The target is the CdiI immunity protein domain-containing protein from Allonocardiopsis opalescens.

Target sequence: MAGPFWRKNKDASFAVLLSVVESYYHPETPPDGGAKLHRLVHRVGHEHVSSQVHDIPKFLDQLRAAIADPSQIPGDALDDAADFEDGSDEAFLARVWHDIYPGRPLPTADSGNGDSRAGPG

Starting minibinder sequence: SKTLKEALKEEVEKLSKKYGHEVKLEFYKLIPEMIAIILFVNGVPYPVMVPLKEDYENPSEELVKFIKKHAEKLVEKFIRENN

The two are predicted to dock like this:
């Protein structure tokens, strides 16, 4: 059995990030995927939210790691999962971040000029 | 009225026969108002979309048509990825 390693192994590097973005970000789906993901992320902070299919804490950890260093994502896996037209992995990941956390600075390495790492989460 | 699962049952069977692979759609409640859809081709998962509960319970013809088209594209993607 060949195929992308991440589809069959949820413990593979960035597998949760890839699976979640494929569920919410495809040009042919309705363009409300960002709003849905925003709602899901912010509901996980409340009691009684089940996320076994979409492991939100792990998704967010992988999203932060990917934004900090997009080269860690194998080859074209992100584009293959989400088929985005943003022009780069960096641009797409920034859009995902801003859909979830409007107005919050990207969690990329400390730039030294702002408090981008100071916020909760 | 038919749910998305009921509306898509024949399409899943059709795709299995057309491509000669085991094709299944699974539906998972994420939160009360959102359902995740995952297509499995020979056990390999291909996330499809996340409809709202209302759209799952009473889908429009346009939504059903979109998912049928997208599911077939995902089966074809499975074939490309496993050649």
């Amino acid at each position: 059995m060949a195929g992308p390693f991440w589809r069959k192994n949820k413990d593979a590097s960035f597998a949760v990030l890839l699976s979640v973005v494929e569920s919410y970000y495809h040009p042919e789906t309705p363009p409300d995927g960002g709003a849905k993901l925003h709602r899901l992320v912010h509901r996980v902070g409340h009691e009684h939210v089940s996320s076994q299919v979409h492991d939100i804490p792990k998704f967010l950890d992988q999203l932060r790691a990917a934004i900090a260093d997009p080269s860690q994502i194998p080859g074209d896996a992100l584009d293959d999962a989400a088929d985005f037209e943003d022009g780069s992995d960096e641009a797409f990941l920034a859009r995902v971040w801003h859909d979830i956390y409007p107005g919050r600075p990207l969690p990329t390495a400390d730039s030294g000029n702002g408090d981008s790492r100071a916020g909760p989460g | 009225s038919k749910t998305l699962k009921e509306a898509l049952k024949e399409e899943v069977e059709k795709l299995s026969k057309k491509y000669g692979h085991e094709v299944k759609l699974e539906f998972y409640k994420l939160i009360p108002e959102m359902i995740a859809i995952i297509l499995f081709v020979n056990g390999v998962p291909y996330p499809v979309m996340v409809p709202l509960k209302e759209d799952y319970e009473n889908p429009s013809e346009e939504l059903v048509k979109f998912i049928k088209k997208h599911a077939e594209k995902l089966v074809e993607k499975f074939i490309r990825e496993n050649n």

Every structure and every effect on binding described here is a computed prediction, not a measurement.

In the first trial, the binder variant alanine 36 to tyrosine is annotated as strongly affinity-lowering in the prediction. In the parent, meaning the best design so far and here the starting one, Ala36 sits on the second strand and just grazes target Val53 and His54. With tyrosine, the binder can no longer be placed reliably on the target, perhaps because the space is too small for a ring.

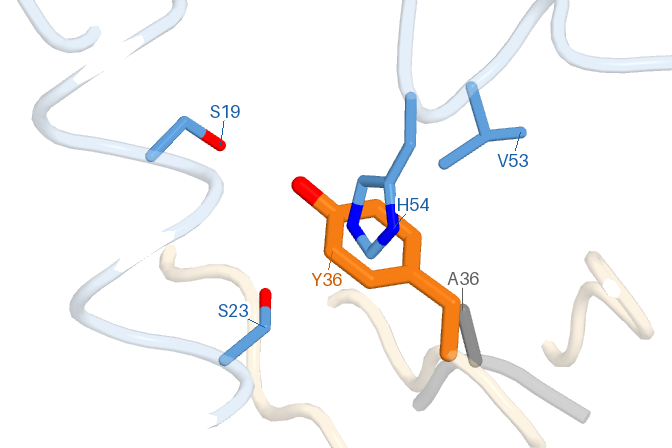
Alanine 36 to tyrosine, laid onto the parent's pose, with the old side chain in gray, the new one in orange, and target Ser19, Ser23, Val53 and His54 in blue. Only one of the repeated predictions is pictured each time, with dashes for its possible hydrogen bonds; the text counts only contacts that most of the models share.

For tyrosine 28 to phenylalanine with glutamate 33 to leucine, the computed call is far worse. Binder Tyr28, on the first strand, rests against target Val53, while the binder's loop residue Glu33 lies against target Arg39 and forms a salt bridge with Arg43. The variant has no dependable binding position. Removing an acid beside two arginines is a plausible cost, but this trial cannot separate it from the loss of the tyrosine hydroxyl.

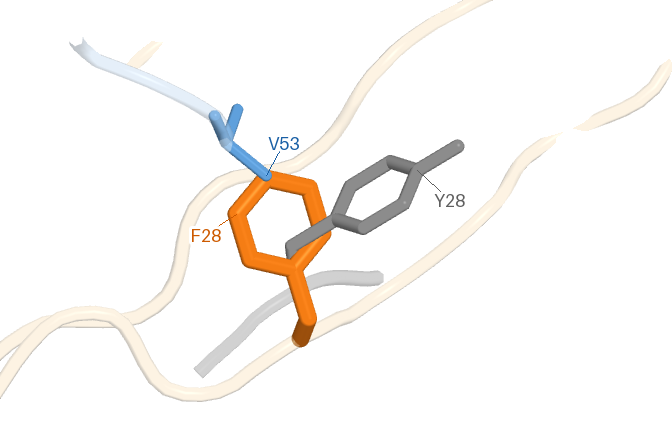
Tyrosine 28 to phenylalanine, laid onto the parent's pose, with target Val53.

Valine 50 to leucine in the binder, when compared with the parent, produces much looser predicted binding. Val50, in a loop, touches target Tyr24 and makes a backbone hydrogen bond to target Lys36. With leucine, no convincing complex emerges, which suggests that even one extra carbon and a shifted branch point disturb a close fit.

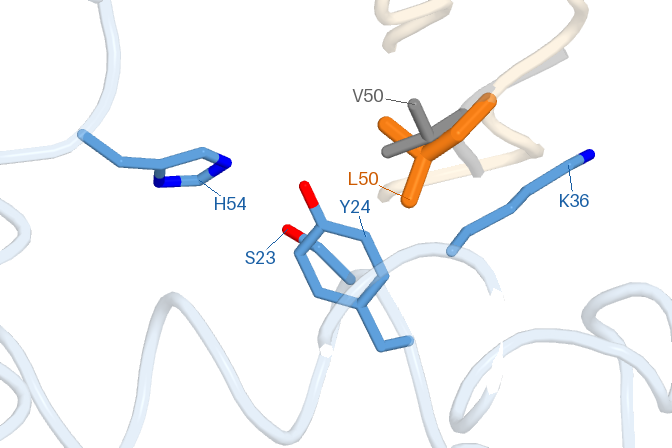
Valine 50 to leucine, with target Ser23, Tyr24, Lys36 and His54.

It is proline 45 to leucine that is examined next: predicted binding holds. This third-strand position keeps its backbone hydrogen bond to target Arg7, while its packing moves from Arg7 to target Gln52. Elsewhere, binder Asn82 gains a hydrogen bond to the backbone of target Gly3, and binder Tyr28 and Leu30 lose their packing against target Val53. Gains and losses may cancel, and the parent stays.

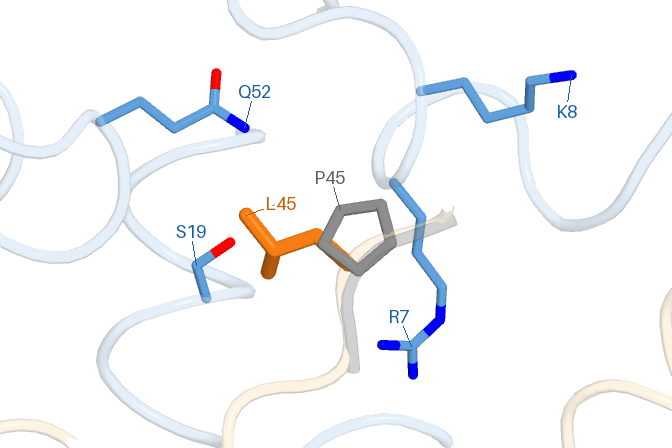
Proline 45 to leucine, with target Arg7, Lys8, Ser19 and Gln52.

Phenylalanine 78 to leucine is predicted to weaken binding to the target greatly. Phe78, on the binder's third helix, has no consistent target contact, yet the variant's placement becomes uncertain. The contacts do not explain this, although the ring might support the binder's own fold.

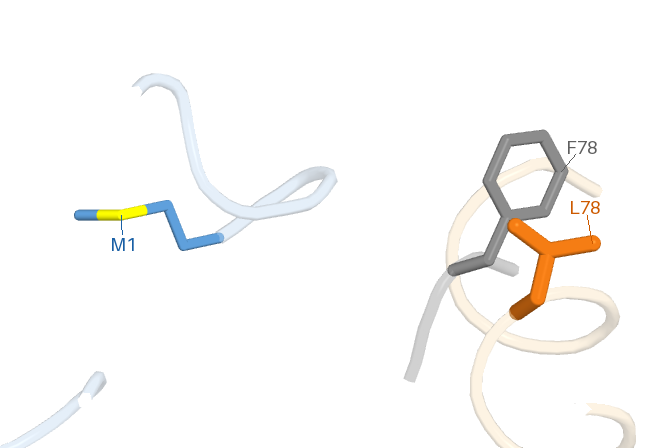
Phenylalanine 78 to leucine, with target Met1.

The variant asparagine 82 to tyrosine is annotated as affinity-preserving in the prediction. Near the end of the third helix, Asn82 only brushes target Met1 and Gly3, whereas tyrosine lies against Gly3 and Pro4. Extra packing on this terminal stretch of the target seems to add little, and the substitution is not kept.

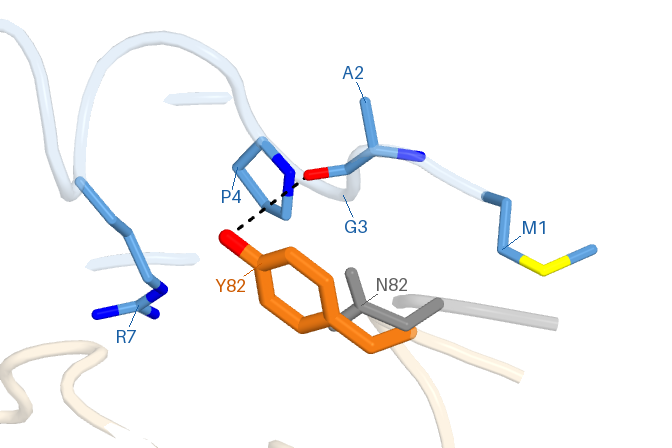
Asparagine 82 to tyrosine, with target Met1, Ala2, Gly3, Pro4 and Arg7.

For tyrosine 28 to lysine, the computed call is worse. Lysine still reaches target Val53, but binder Pro45 stops packing against target Arg7. A flexible, charged chain is probably a poorer partner for valine than a broad ring is.

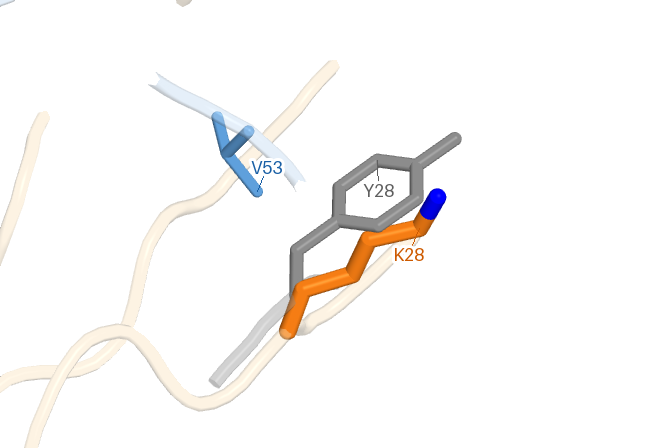
Tyrosine 28 to lysine, with target Val53.

Glutamate 81 to phenylalanine, when compared with the parent, produces looser modelled binding. From the third helix, Glu81 forms a salt bridge with target Arg7 and a backbone-to-backbone hydrogen bond with Gly3, and touches Pro4, though it sits near the target's like-charged Asp80. Phenylalanine covers target Ala2, Gly3 and Pro4 but makes neither polar link. Binder Val44, Pro47 and His70 also lose contacts, while binder Met34 gains target Leu40. The new packing apparently cannot replace what is lost.

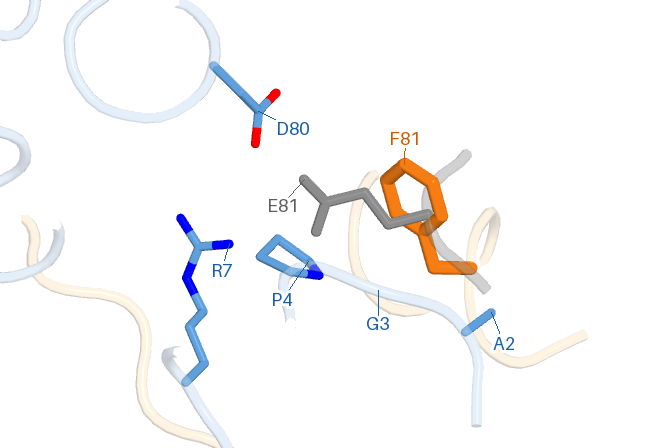
Glutamate 81 to phenylalanine, with target Ala2, Gly3, Pro4, Arg7 and Asp80.

It is methionine 49 to glutamine whose consequences come next: computed binding holds. Met49, on the third strand, skims target Ser23, Pro30 and Lys36. Glutamine settles against target Thr29 and Pro30, and binder Met34 again picks up target Leu40. The position seems to tolerate a polar chain of similar length, but the parent is retained.

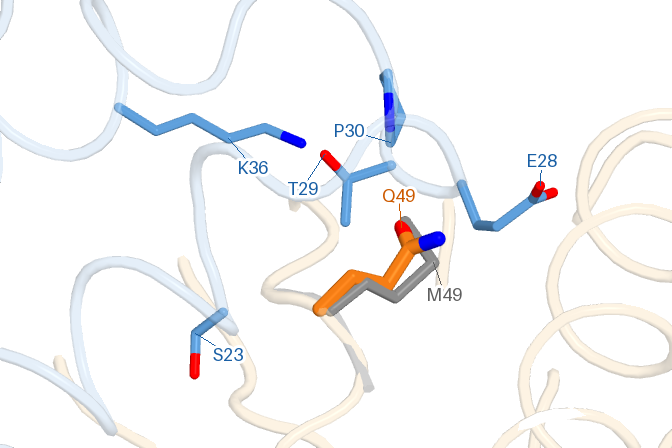
Methionine 49 to glutamine, with target Ser23, Glu28, Thr29, Pro30 and Lys36.

Phenylalanine 66 to arginine is predicted to strengthen binding to the target. Phe66, on the third helix, leans on target Glu28 and Thr29. Arginine instead hydrogen-bonds to the backbone of Thr29 and touches Pro30. Binder Lys69 also gains a salt bridge with target Glu28, and binder Asn82 a hydrogen bond to the backbone of target Gly3. The target loop, with its acid and backbone carbonyls, probably suits a positive hydrogen-bond donor better than a nonpolar ring. This variant becomes the parent.

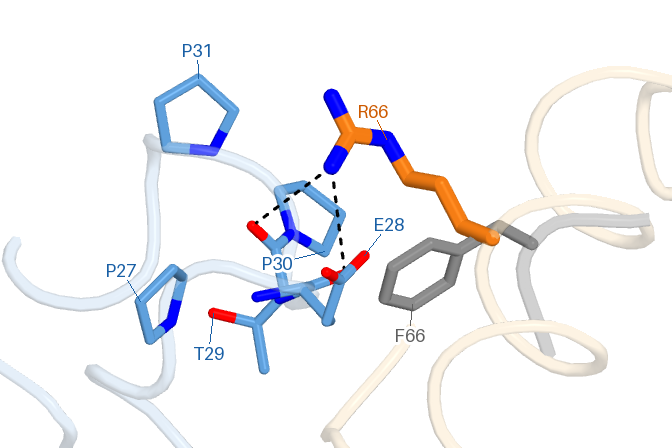
Phenylalanine 66 to arginine, with target Pro27, Glu28, Thr29, Pro30 and Pro31.

The variant methionine 34 to leucine is annotated as preserving predicted affinity. On the second strand, Met34 now spans target Tyr24, Lys36 and Leu40. The shorter leucine keeps only Lys36, while binder Arg66 adds contact with target Glu28. Methionine's longer reach appears dispensable, but the parent does not change.

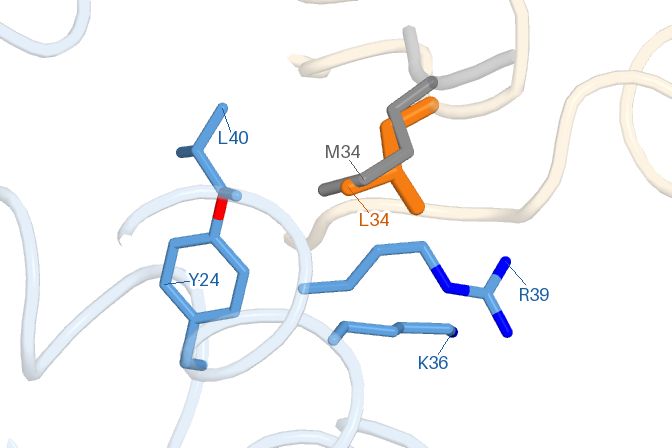
Methionine 34 to leucine, with target Tyr24, Lys36, Arg39 and Leu40.

For histidine 70 to asparagine, the predicted call is worse. His70, on the third helix, hydrogen-bonds to target His26 and rests against both His26 and Glu28. Asparagine retains only Glu28, and binder Asn82 loses its bond to target Gly3. Asparagine can form hydrogen bonds too, but it is probably too short to reach His26.

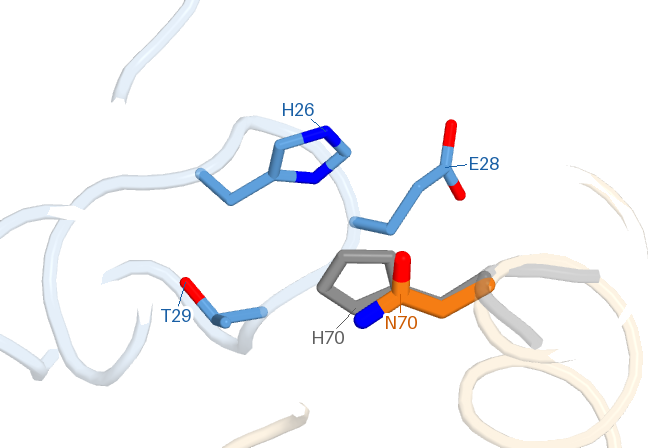
Histidine 70 to asparagine, with target His26, Glu28 and Thr29.

Valine 44 to histidine together with asparagine 82 to leucine, when compared with the parent, produces looser predicted binding. Val44, on the third strand, sits against target Arg7 and Lys8, and binder Asn82 bonds to the backbone of target Gly3. Neither replacement holds a lasting contact. Packing also disappears between binder Pro45 and target Arg7, and between binder Lys73 and target Glu28. Either substitution, or both, could be responsible.

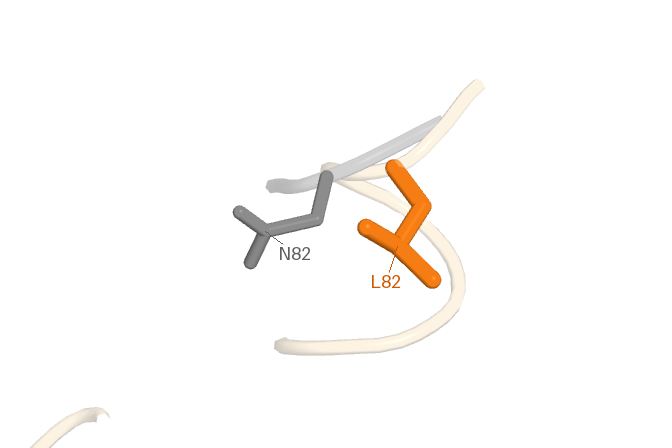
Asparagine 82 to leucine, with the parent laid onto the variant's pose.

It is methionine 34 to leucine with leucine 52 to aspartate that is considered here: predicted binding improves. Leu34 again keeps only target Lys36. The binder's loop residue Leu52 also presses against that lysine, whereas Asp52 hardly meets it. Binder Arg66, Lys77 and Asn82 lose links to target Pro30, Glu22 and Gly3, respectively, so the contacts do not account for the gain. Because Leu34 alone made no clear difference, the result points to Asp52 or to the combination, possibly through longer-range attraction to the target's positively charged helix. Both substitutions are carried forward.

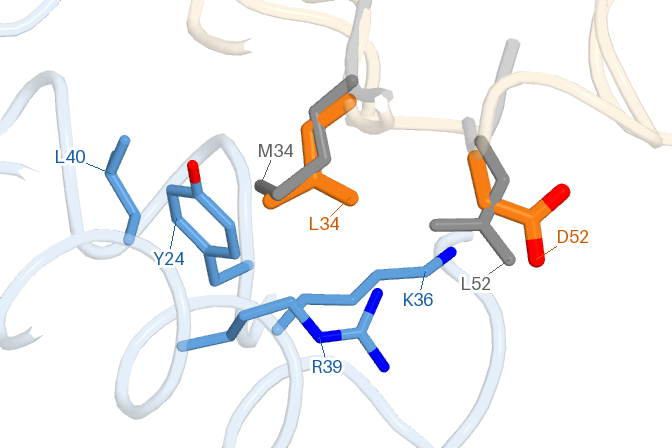
Methionine 34 to leucine and leucine 52 to aspartate, with target Tyr24, Lys36, Arg39 and Leu40.

Leucine 30 to glutamate strengthens modelled binding to the target. Leu30, on the first strand, touches target Leu40 and His54. Glutamate keeps both, adds Val53, and hydrogen-bonds to target Tyr24, Ser51 and His54, including the backbone of His54. Its own backbone pairs with that of target Gln52, and binder Lys77 regains its salt bridge with target Glu22. Leucine apparently left polar groups here without a partner, and glutamate supplies one without giving up packing. The variant becomes the parent.

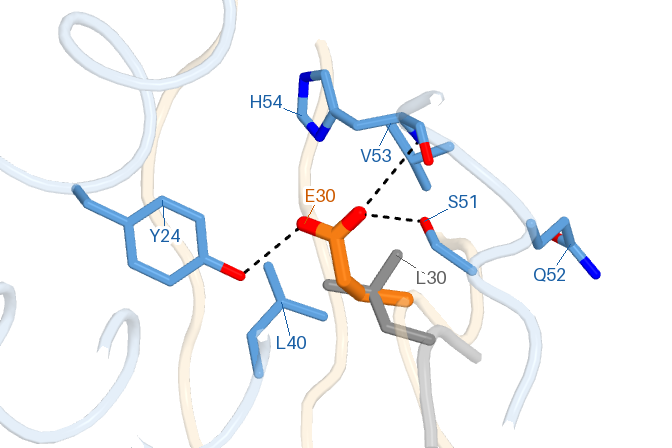
Leucine 30 to glutamate, with target Tyr24, Leu40, Ser51, Gln52, Val53 and His54.

The variant tyrosine 46 to phenylalanine is annotated as affinity-preserving in the prediction. Either ring on the third strand lies against target Arg7, so the hydroxyl seems to matter little, even though binder Lys77 and Glu81 lose their salt bridges to target Glu22 and Arg7. The parent keeps tyrosine.

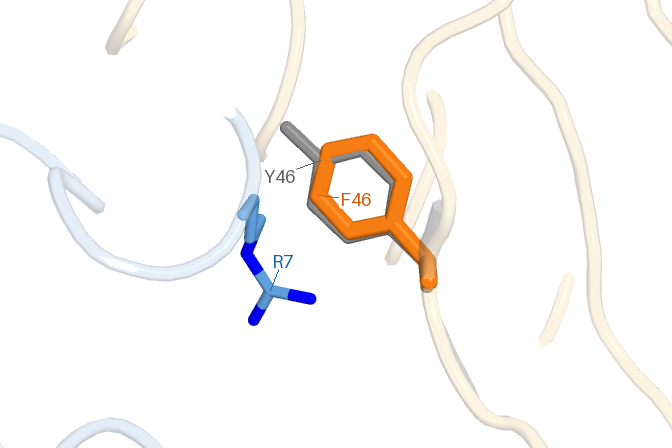
Tyrosine 46 to phenylalanine, with target Arg7.

For lysine 29 to histidine with lysine 69 to arginine, the computed call is no appreciable difference. In this parent, Lys29 on the first strand only grazes target Gln52, and Lys69 on the third helix only grazes target Glu28. His29 pairs its backbone with that of Gln52, Arg69 forms a salt bridge with Glu28, and binder Glu30 adds a backbone hydrogen bond to target Ser51. Added contacts evidently do not guarantee a better prediction, and neither substitution is kept.

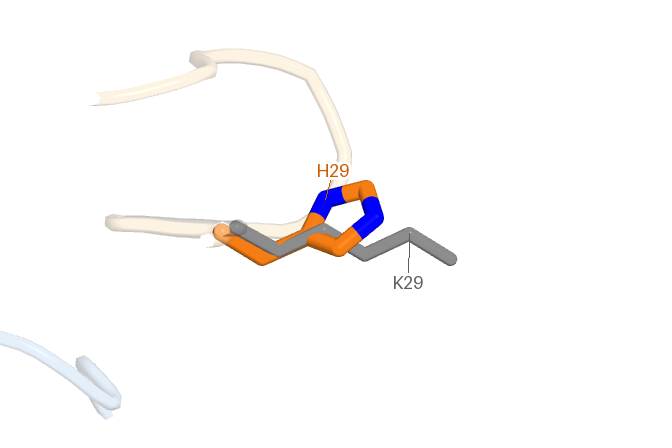
Lysine 29 to histidine in close-up.

The best design overall carries leucine 30 to glutamate, methionine 34 to leucine, leucine 52 to aspartate and phenylalanine 66 to arginine. It is predicted to bind far better than the starting design, and its interface is modelled with confidence.

Final sequence: SKTLKEALKEEVEKLSKKYGHEVKLEFYKEIPELIAIILFVNGVPYPVMVPDKEDYENPSEELVKRIKKHAEKLVEKFIRENN

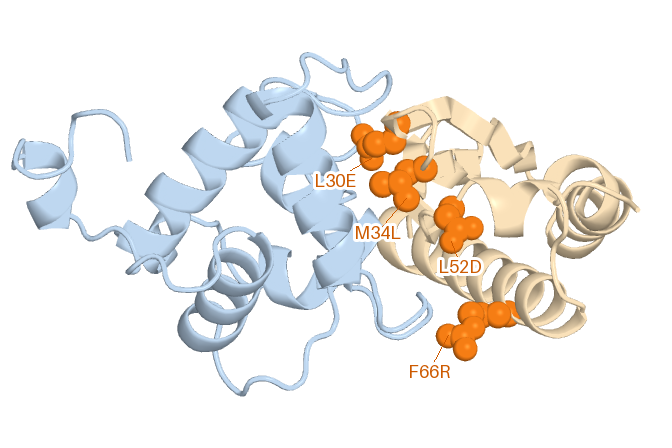
The whole final complex, with the target in pale blue, the binder in pale orange, and the side chains that differ from the start as orange spheres.

For this target, the predictions favor polar side chains that reach its loops. These include glutamate at binder position 30, facing target Ser51 and His54 along with nearby Tyr24, arginine at 66 for the backbone of target Glu28 and Thr29, and histidine at 70 for target His26. They also favor aspartate at 52, at least alongside leucine at 34. Complementary charges surround these contacts: binder Glu33 pairs with target Arg43, binder Lys73 with target Glu28, binder Lys77 with target Glu22 and Asp80, and binder Glu81 with target Arg7.

For packing, the predictions favor keeping the binder's small Ala36 and aromatic Tyr28 against target Val53, its compact Val50 against target Tyr24, and its Phe78 despite the lack of steady contact. They argue against a bulky ring at 36, leucine at 50 or 78, lysine at 28, asparagine at 70 and phenylalanine at 81. Phenylalanine at 28 with leucine at 33, and histidine at 44 with leucine at 82, are disfavored as pairs.